Reading the mutants of a minibinder against a CopG family regulator

The target is a CopG family transcriptional regulator from Cyanophyceae.

Target sequence: MNNSLYDMNNAELRQYLSENRNDETAFSQALEVLLSRKKDGFKYPAPQSMTYEEVEAIFKFKLNEDN

Starting minibinder sequence: SARKTRMVYMVLALPLMELLKEPSVTKKEKKIIKKMKKTLNKLMKKGSSLKDAEHAVLKILRENVDDASEDFLVDAYSALKSSLALA

Predicted structure:
């Protein structure tokens, strides 16, 4: 469908994001291509093995820290 | 349930709060994150689904695309995607 996005360099993809800001599917697909190319992207450890109580404790701690 | 809904919003908000701490994030980009947090809090109070919350956060990102670098857009998208993998 959007294999042509992989033919674009990062500058072209950046322009594509701006031009397609009203098309969530197109916008997200371009971000997926950019993400696949980014070696050292931001990472946050997913709480996949965490209980509700553990997630809540982290969230309450961070909420108080920001307030 | 209310407990599951709260967990969903906490999962979405945590990586955004961590992204605010990144030194490369500009003042304009911090405003985008703050909009996303405000919107997530509103949706949590309404009991909206994770899918609605995801859509709303992505919409804020799209609406503010010209105020953000590609690195920020990718980092914010990556943070959101990591959270959604838990849903």
């Amino acid at each position: 469908m959007n294999n042509s996005l992989y033919d674009m360099n990062n500058a072209e993809l950046r322009q594509y994001l701006s031009e397609n800001r009203n098309d969530e599917t197109a916008f997200s697909q371009a971000l997926e291509v950019l993400l696949s190319r980014k070696k050292d992207g931001f990472k946050y450890p997913a709480p996949q093995s965490m209980t509700y109580e553990e997630v809540e404790a982290i969230f309450k701690f961070k909420l108080n820290e920001d307030n | 349930s209310a407990r599951k809904t709260r967990m969903v919003y906490m999962v979405l908000a945590l990586p955004l709060m961590e992204l605010l701490k990144e030194p490369s994030v500009t003042k304009k980009e911090k405003k985008i994150i703050k909009k996303m947090k405000k919107t997530l809090n509103k949706l949590m109070k309404k009991g909206s689904s994770l899918k609605d919350a995801e859509h709303a956060v992505l919409k804020i990102l799209r609406e503010n695309v010209d105020d953000a670098s590609e690195d920020f857009l990718v980092d914010a998208y990556s943070a959101l995607k990591s959270s959604l993998a838990l849903a």

All structures and outcomes here are predictions from a structural model, plausible but untested by experiment.

Is predicted binding to the target worse or better with K37H/K81Y? Neither; it is about unchanged. The binder's K37, in helix 2, forms a salt bridge with target D66, and its K81, in helix 4, forms one with target E32. Neither replacement keeps a lasting contact, so these bridges seem dispensable, although new packing elsewhere may compensate. The starting sequence remains the working design, meaning the best so far, on which each mutant is built.

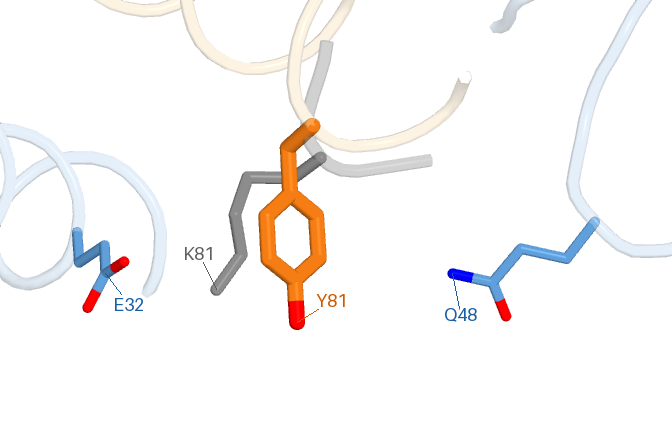
Binder edit K81Y near target E32 and Q48, with the old side chain in gray, the new one in orange and target residues in blue. Throughout, dashed lines are the polar contacts of just the one model drawn; the text goes by what most predictions agree on, which may be fewer bonds.

What is the modelled effect of D71G on binding? Neutral. In binder helix 4, D71 pairs its negative charge with target K38. Glycine has no side chain and only grazes that lysine, which suggests that this salt bridge also adds little. The edit is not kept.

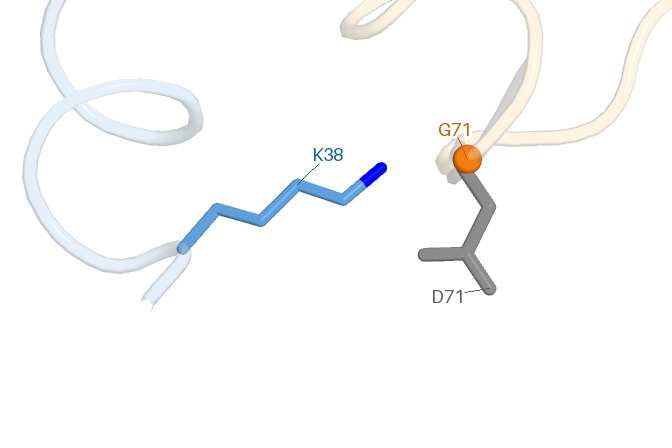
Binder edit D71G beside target K38.

Is the H55K/V74T mutant predicted to be a stronger binder than the working design, or a weaker one? Neither; it is roughly equivalent. In binder helix 3, K55 still rests against target E24 but lacks the histidine's hydrogen bond. In helix 4, T74 retains valine's contacts with target L34 and L35 and hydrogen-bonds to K38. Threonine has nearly the shape of valine, which may explain the easy exchange. Both edits are set aside.

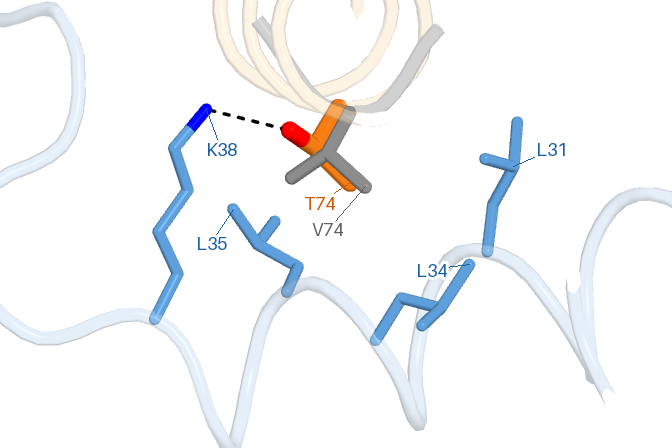
Binder edit V74T among target L31, L34, L35 and K38.

Does the L86A mutant show enhanced computed affinity over the working design? No, comparable. Near the binder's C terminus, L86 lies across target loop residues A46, P47 and Q48. Alanine only brushes P47, so covering this loop with a large hydrophobic side chain appears unnecessary. The working design keeps L86.

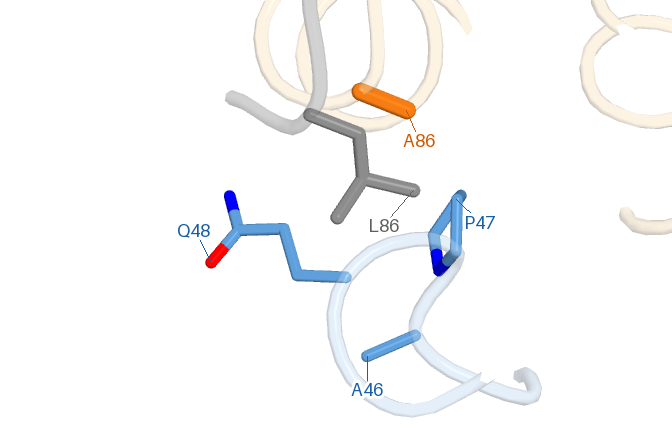
Binder edit L86A next to target A46, P47 and Q48.

Is binding expected to be worse or better with L86S? Neither; it stays about the same. Serine gives up leucine's contact with target A46, still touches P47 and forms a hydrogen bond with Q48. A small polar residue seems as acceptable here as a nonpolar one, and the working design is unchanged.

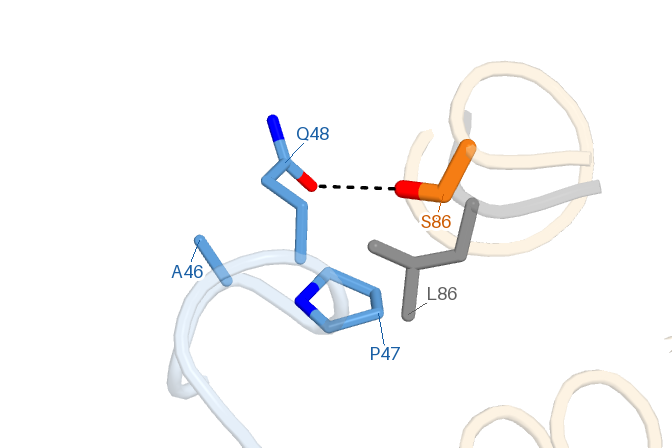
Binder edit L86S next to target A46, P47 and Q48.

What is the predicted effect of A56G/V74I on binding? Neutral. Binder position 56, in helix 3, makes no lasting contact with the target as alanine or glycine. At binder position 74, isoleucine meets target L34, L35 and K38 just as valine does, so its extra carbon finds no new partner. Neither edit is carried forward.

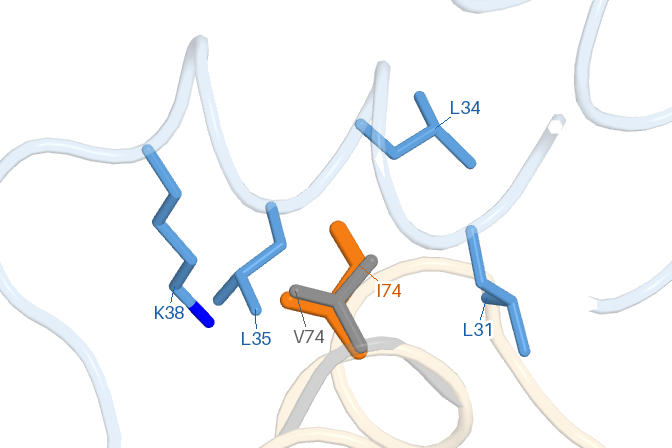
Binder edit V74I among target L31, L34, L35 and K38.

Which better describes the L86D mutant as modelled: a stronger binder than the working design, or a weaker one? Neither; it is about equal. Of leucine's partners in the target loop, aspartate retains only Q48. With alanine, serine and now a charged residue all tolerated, binder position 86 looks peripheral to the interface. This edit is not adopted either.

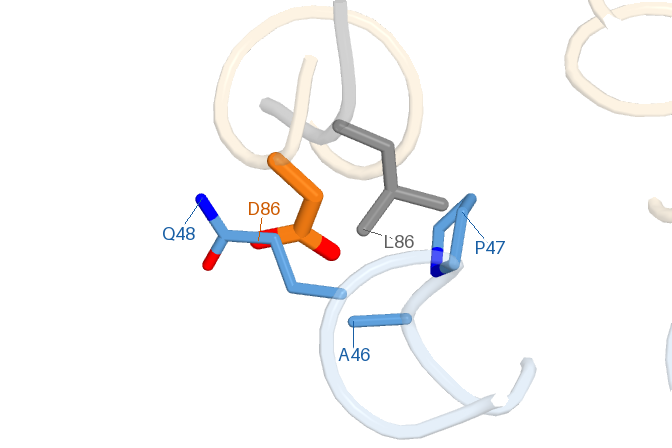
Binder edit L86D next to target A46, P47 and Q48.

Does the E18R/V65W mutant show enhanced predicted affinity? No, comparable. In binder helix 1, E18 touches target F42 and Y44 and forms a salt bridge with K62; arginine reverses the charge and keeps only Y44. In binder helix 3, V65 nestles against target L17, S18, R21 and F27, with a backbone hydrogen bond to R14. Tryptophan keeps that packing and leans on R14 in place of the hydrogen bond. This patch apparently has room for a large hydrophobic side chain, though the two edits could be offsetting each other. Neither is kept.

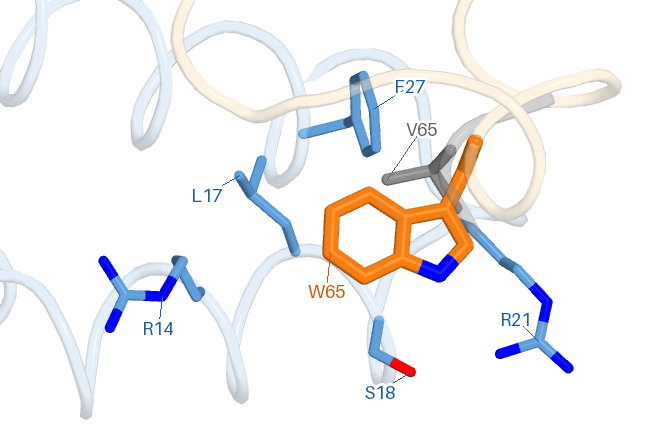
Binder edit V65W among target R14, L17, S18, R21 and F27.

Is modelled binding worse or better with N41M? Better. In binder helix 2, N41 has no stable contact with the target, whereas methionine reaches the ring of target F59. A long, flexible, nonpolar side chain suits an aromatic surface, and covering it is a likely source of the gain. Other binder residues also make new contacts: M44 with target F59, L58 with target S28 and L61 with target F27. N41M joins the working design.

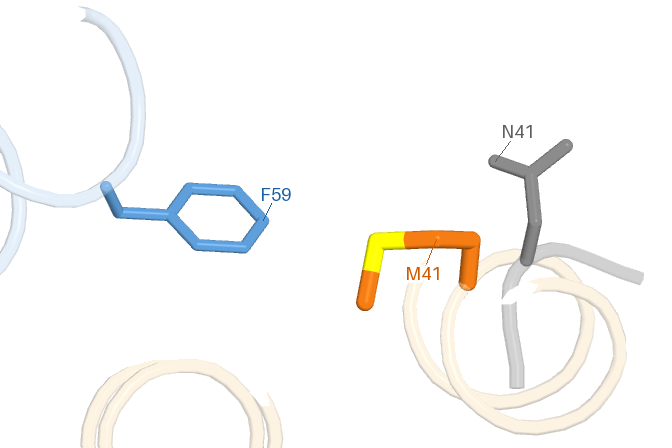
Binder edit N41M beside target F59.

What is the expected effect of M10A on binding? Negative. From binder helix 1, M10 spreads over target Y52, V55, E56 and F59. Alanine is left with V55 and F59, and the binder's R6 loses its hold on target Y52 as well. A methyl group is probably too short to cover this largely hydrophobic face of the target helix. M10 stays.

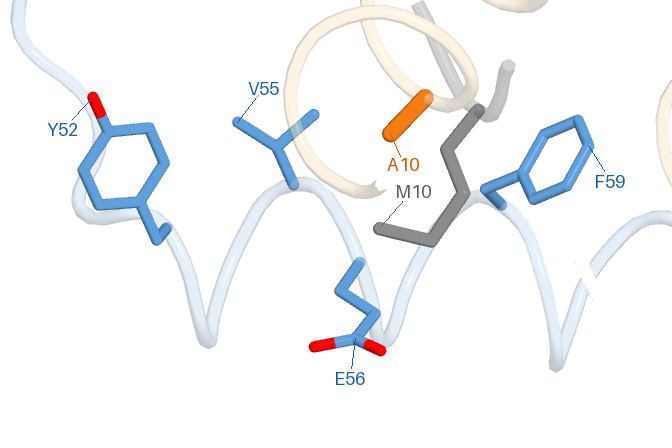
Binder edit M10A facing target Y52, V55, E56 and F59.

Is the L19E mutant computed to be a stronger binder than the working design, or a weaker one? Neither; the two are about level. L19, in binder helix 1, rests on target Y44. Glutamate preserves that contact and adds a salt bridge with target K43. The cost of drawing charged groups away from water may cancel the attraction between them. The edit is left out.

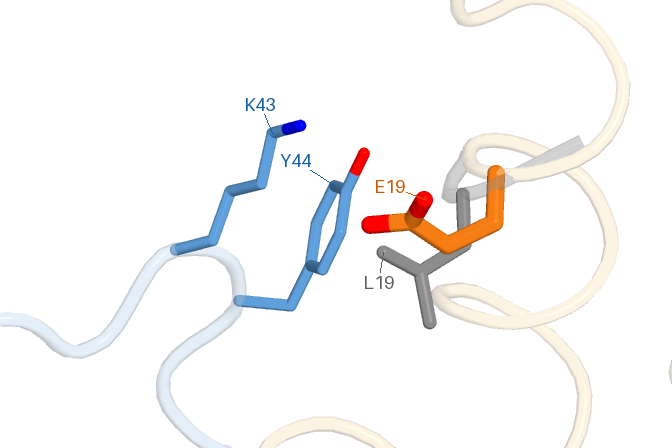
Binder edit L19E beside target K43 and Y44.

Does the K21Y/N64W mutant show enhanced modelled affinity? No, comparable. K21, in binder helix 1, pairs with target E65 but also sits close to the positive charge of target K62. Tyrosine removes both the attraction and the repulsion and hydrogen-bonds to target D66, plausibly an even trade. Binder position 64, in helix 3, only skims target R21 with either side chain. The working design takes neither edit.

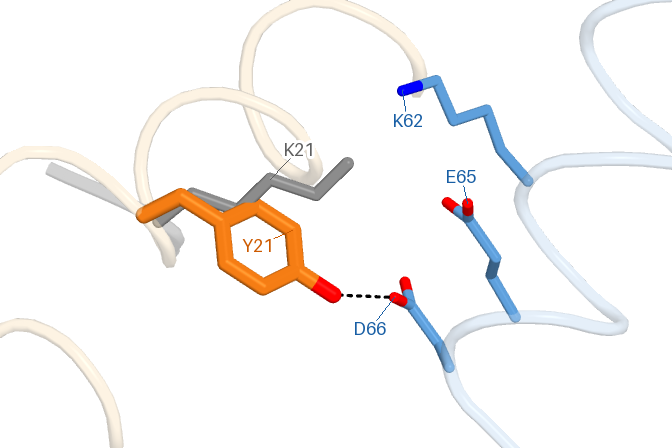
Binder edit K21Y near target K62, E65 and D66.

Is predicted binding worse or better with V65S/E70T? Worse. Serine at binder position 65 keeps the backbone hydrogen bond to target R14 and the contact with F27, but loses L17, S18 and R21. Nearby, binder L58 and L61 slip from target S28 and F27 respectively. Binder position 70, in helix 4, touches target L34 before and after. The lost valine packing is therefore the likelier cause, although neither edit is tested alone. Both are dropped.

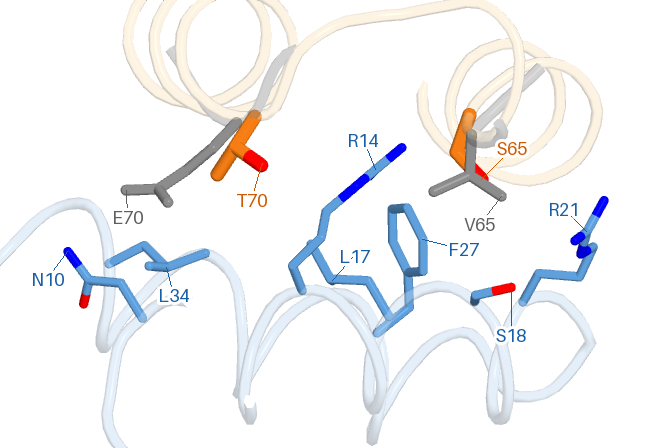
Binder edits V65S/E70T with target N10, R14, L17, S18, R21, F27 and L34.

What is the computed effect of R62I/V65N on binding? Negative, by a wide margin. In binder helix 3, R62 forms a salt bridge with target E24 and hydrogen bonds with target R21. Isoleucine still lies against target R21, E24 and F27 but makes none of those polar links. Asparagine at binder position 65 adds a hydrogen bond to target R14 yet, like serine, loses L17, S18 and R21. Stripping polar links and nonpolar packing from the same helix may explain the size of the fall, but the share of each edit is unknown. R62 and V65 remain.

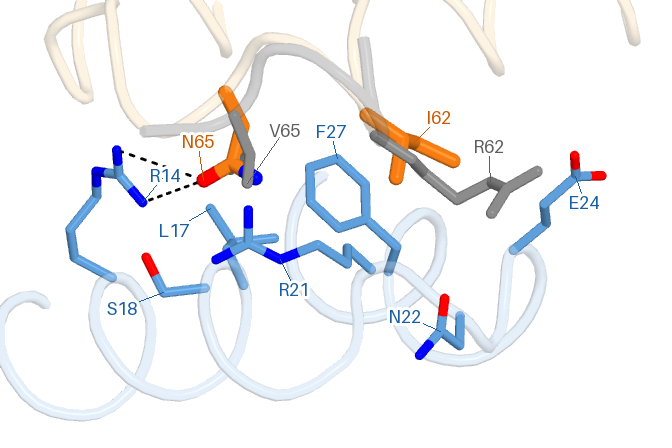
Binder edits R62I/V65N with target R14, L17, S18, R21, N22, E24 and F27.

Is the L58Y mutant expected to be a stronger binder than the working design, or a weaker one? A weaker one. L58, in binder helix 3, sits against target E24 and S28. Tyrosine touches target E24 and F27 and hydrogen-bonds to S28, which by itself does not explain a loss. However, binder L61 loses target F27, binder M44 loses target F59, and the backbone of binder R62 loses its hydrogen bond to target R21. The bulky ring may disturb the fit around it. Leucine is retained.

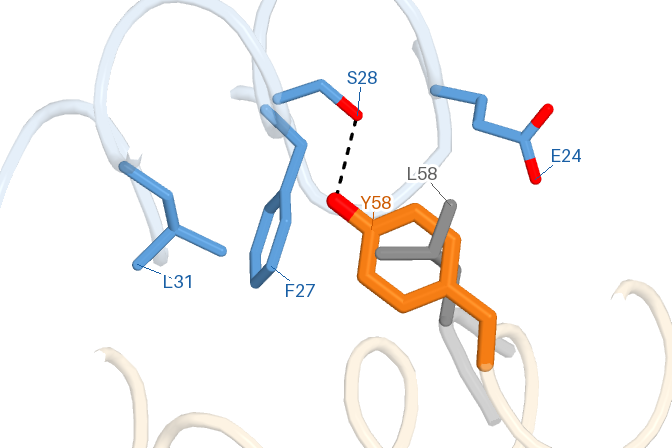
Binder edit L58Y among target E24, F27, S28 and L31.

Does the M7Y/E70L mutant show enhanced predicted affinity over the working design? No, comparable. In binder helix 1, Y7 keeps methionine's contacts with target Y52 and V55, adds T51 and hydrogen-bonds to the backbone of M50. In binder helix 4, L70 reaches target N10 and R14 as well as L34. The added contacts bring no evident benefit, for reasons they do not reveal, and both edits are set aside.

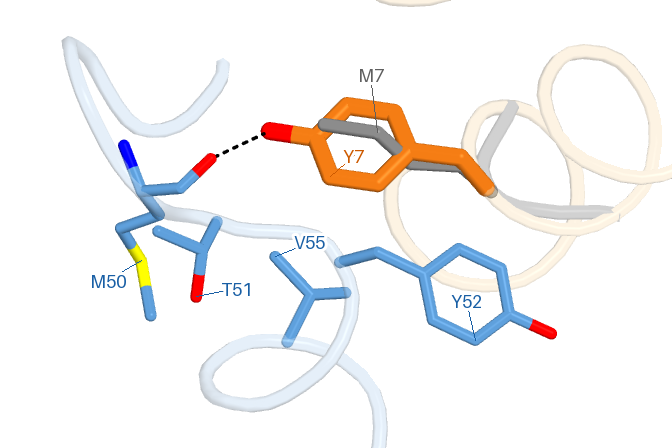
Binder edit M7Y near target M50, T51, Y52 and V55.

Is computed binding worse or better with L14I/P15L? Better. Both positions are in binder helix 1, and both keep their partners: target I58, F59 and K62 for position 14, and target Y44 for position 15. The new contacts arise in binder helix 4, where D75 pairs with target K43 and touches Y44, and S82 hydrogen-bonds to that tyrosine's backbone. Proline interrupts a helix's hydrogen bonding, so replacing it may help the binder settle against this loop, but the two edits cannot be credited separately. Both enter the working design.

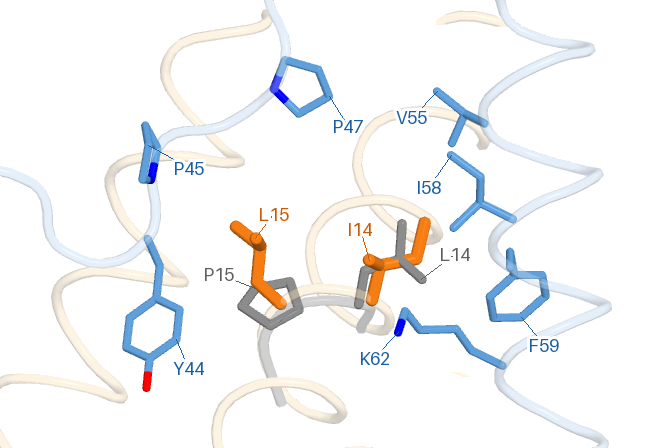
Binder edits L14I/P15L with target Y44, P45, P47, V55, I58, F59 and K62.

What is the modelled effect of R3L on binding? Neutral. At the start of binder helix 1, R3 rests on target Y52 and forms a salt bridge with E53. Leucine keeps the contact with the ring and gives up the bridge, which therefore seems to matter little. The edit is not kept.

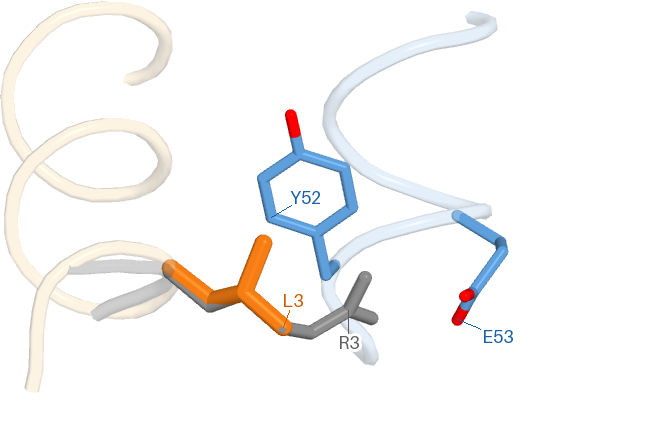
Binder edit R3L beside target Y52 and E53.

Is the E70D mutant predicted to be a stronger binder than the working design, or a weaker one? Neither; it is about equivalent. The shorter acid at binder position 70 leaves target L34 and forms a salt bridge with target R14. Elsewhere, some contacts with target K43 and Y44 are lost, so gains and losses may balance. The working design keeps E70.

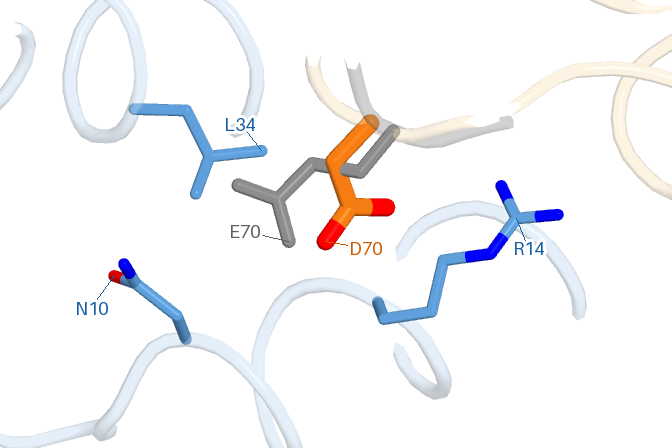
Binder edit E70D near target N10, R14 and L34.

The best design overall is the starting sequence with N41M and L14I/P15L. It is predicted to bind far better than the start, and its interface is modelled with confidence.

Final minibinder sequence: SARKTRMVYMVLAILLMELLKEPSVTKKEKKIIKKMKKTLMKLMKKGSSLKDAEHAVLKILRENVDDASEDFLVDAYSALKSSLALA

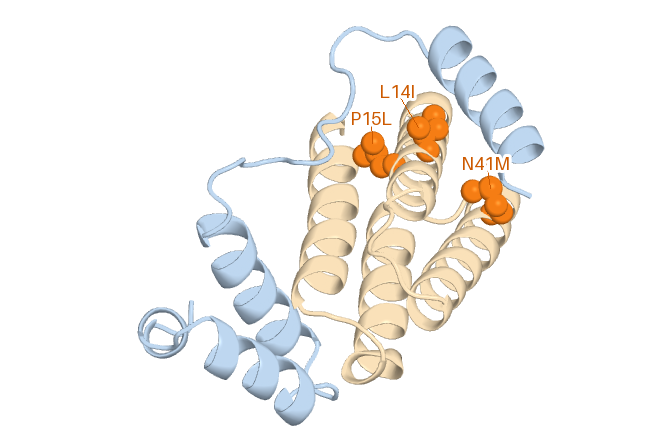
The whole final complex, with the target in pale blue, the binder in pale orange and the side chains changed by L14I, P15L and N41M as orange spheres.

What does this target want from a binder? The predictions favor nonpolar coverage of two patches. One is the target helix bearing Y52, V55, I58 and F59, where long hydrophobic side chains do well: methionine is preferred to alanine at binder position 10 and to asparagine at position 41. Alongside them, binder I14 and L15 together are favored over leucine and proline, with L15 resting on target Y44.

The other patch surrounds target L17, R21, E24 and F27. Here the predictions favor leucine at binder position 58, arginine with its polar links at 62, and a hydrophobic side chain at 65. They argue against tyrosine at 58 and, on the evidence of paired edits only, against small polar residues at 65 or the loss of R62. Binder position 74 accepts valine, threonine or isoleucine, and position 86 tolerates every replacement tried. Salt bridges at binder positions 3, 19, 37, 70, 71 and 81 come or go with little predicted effect, so the predictions favor securing the packing on the two patches before adding charge pairs around them.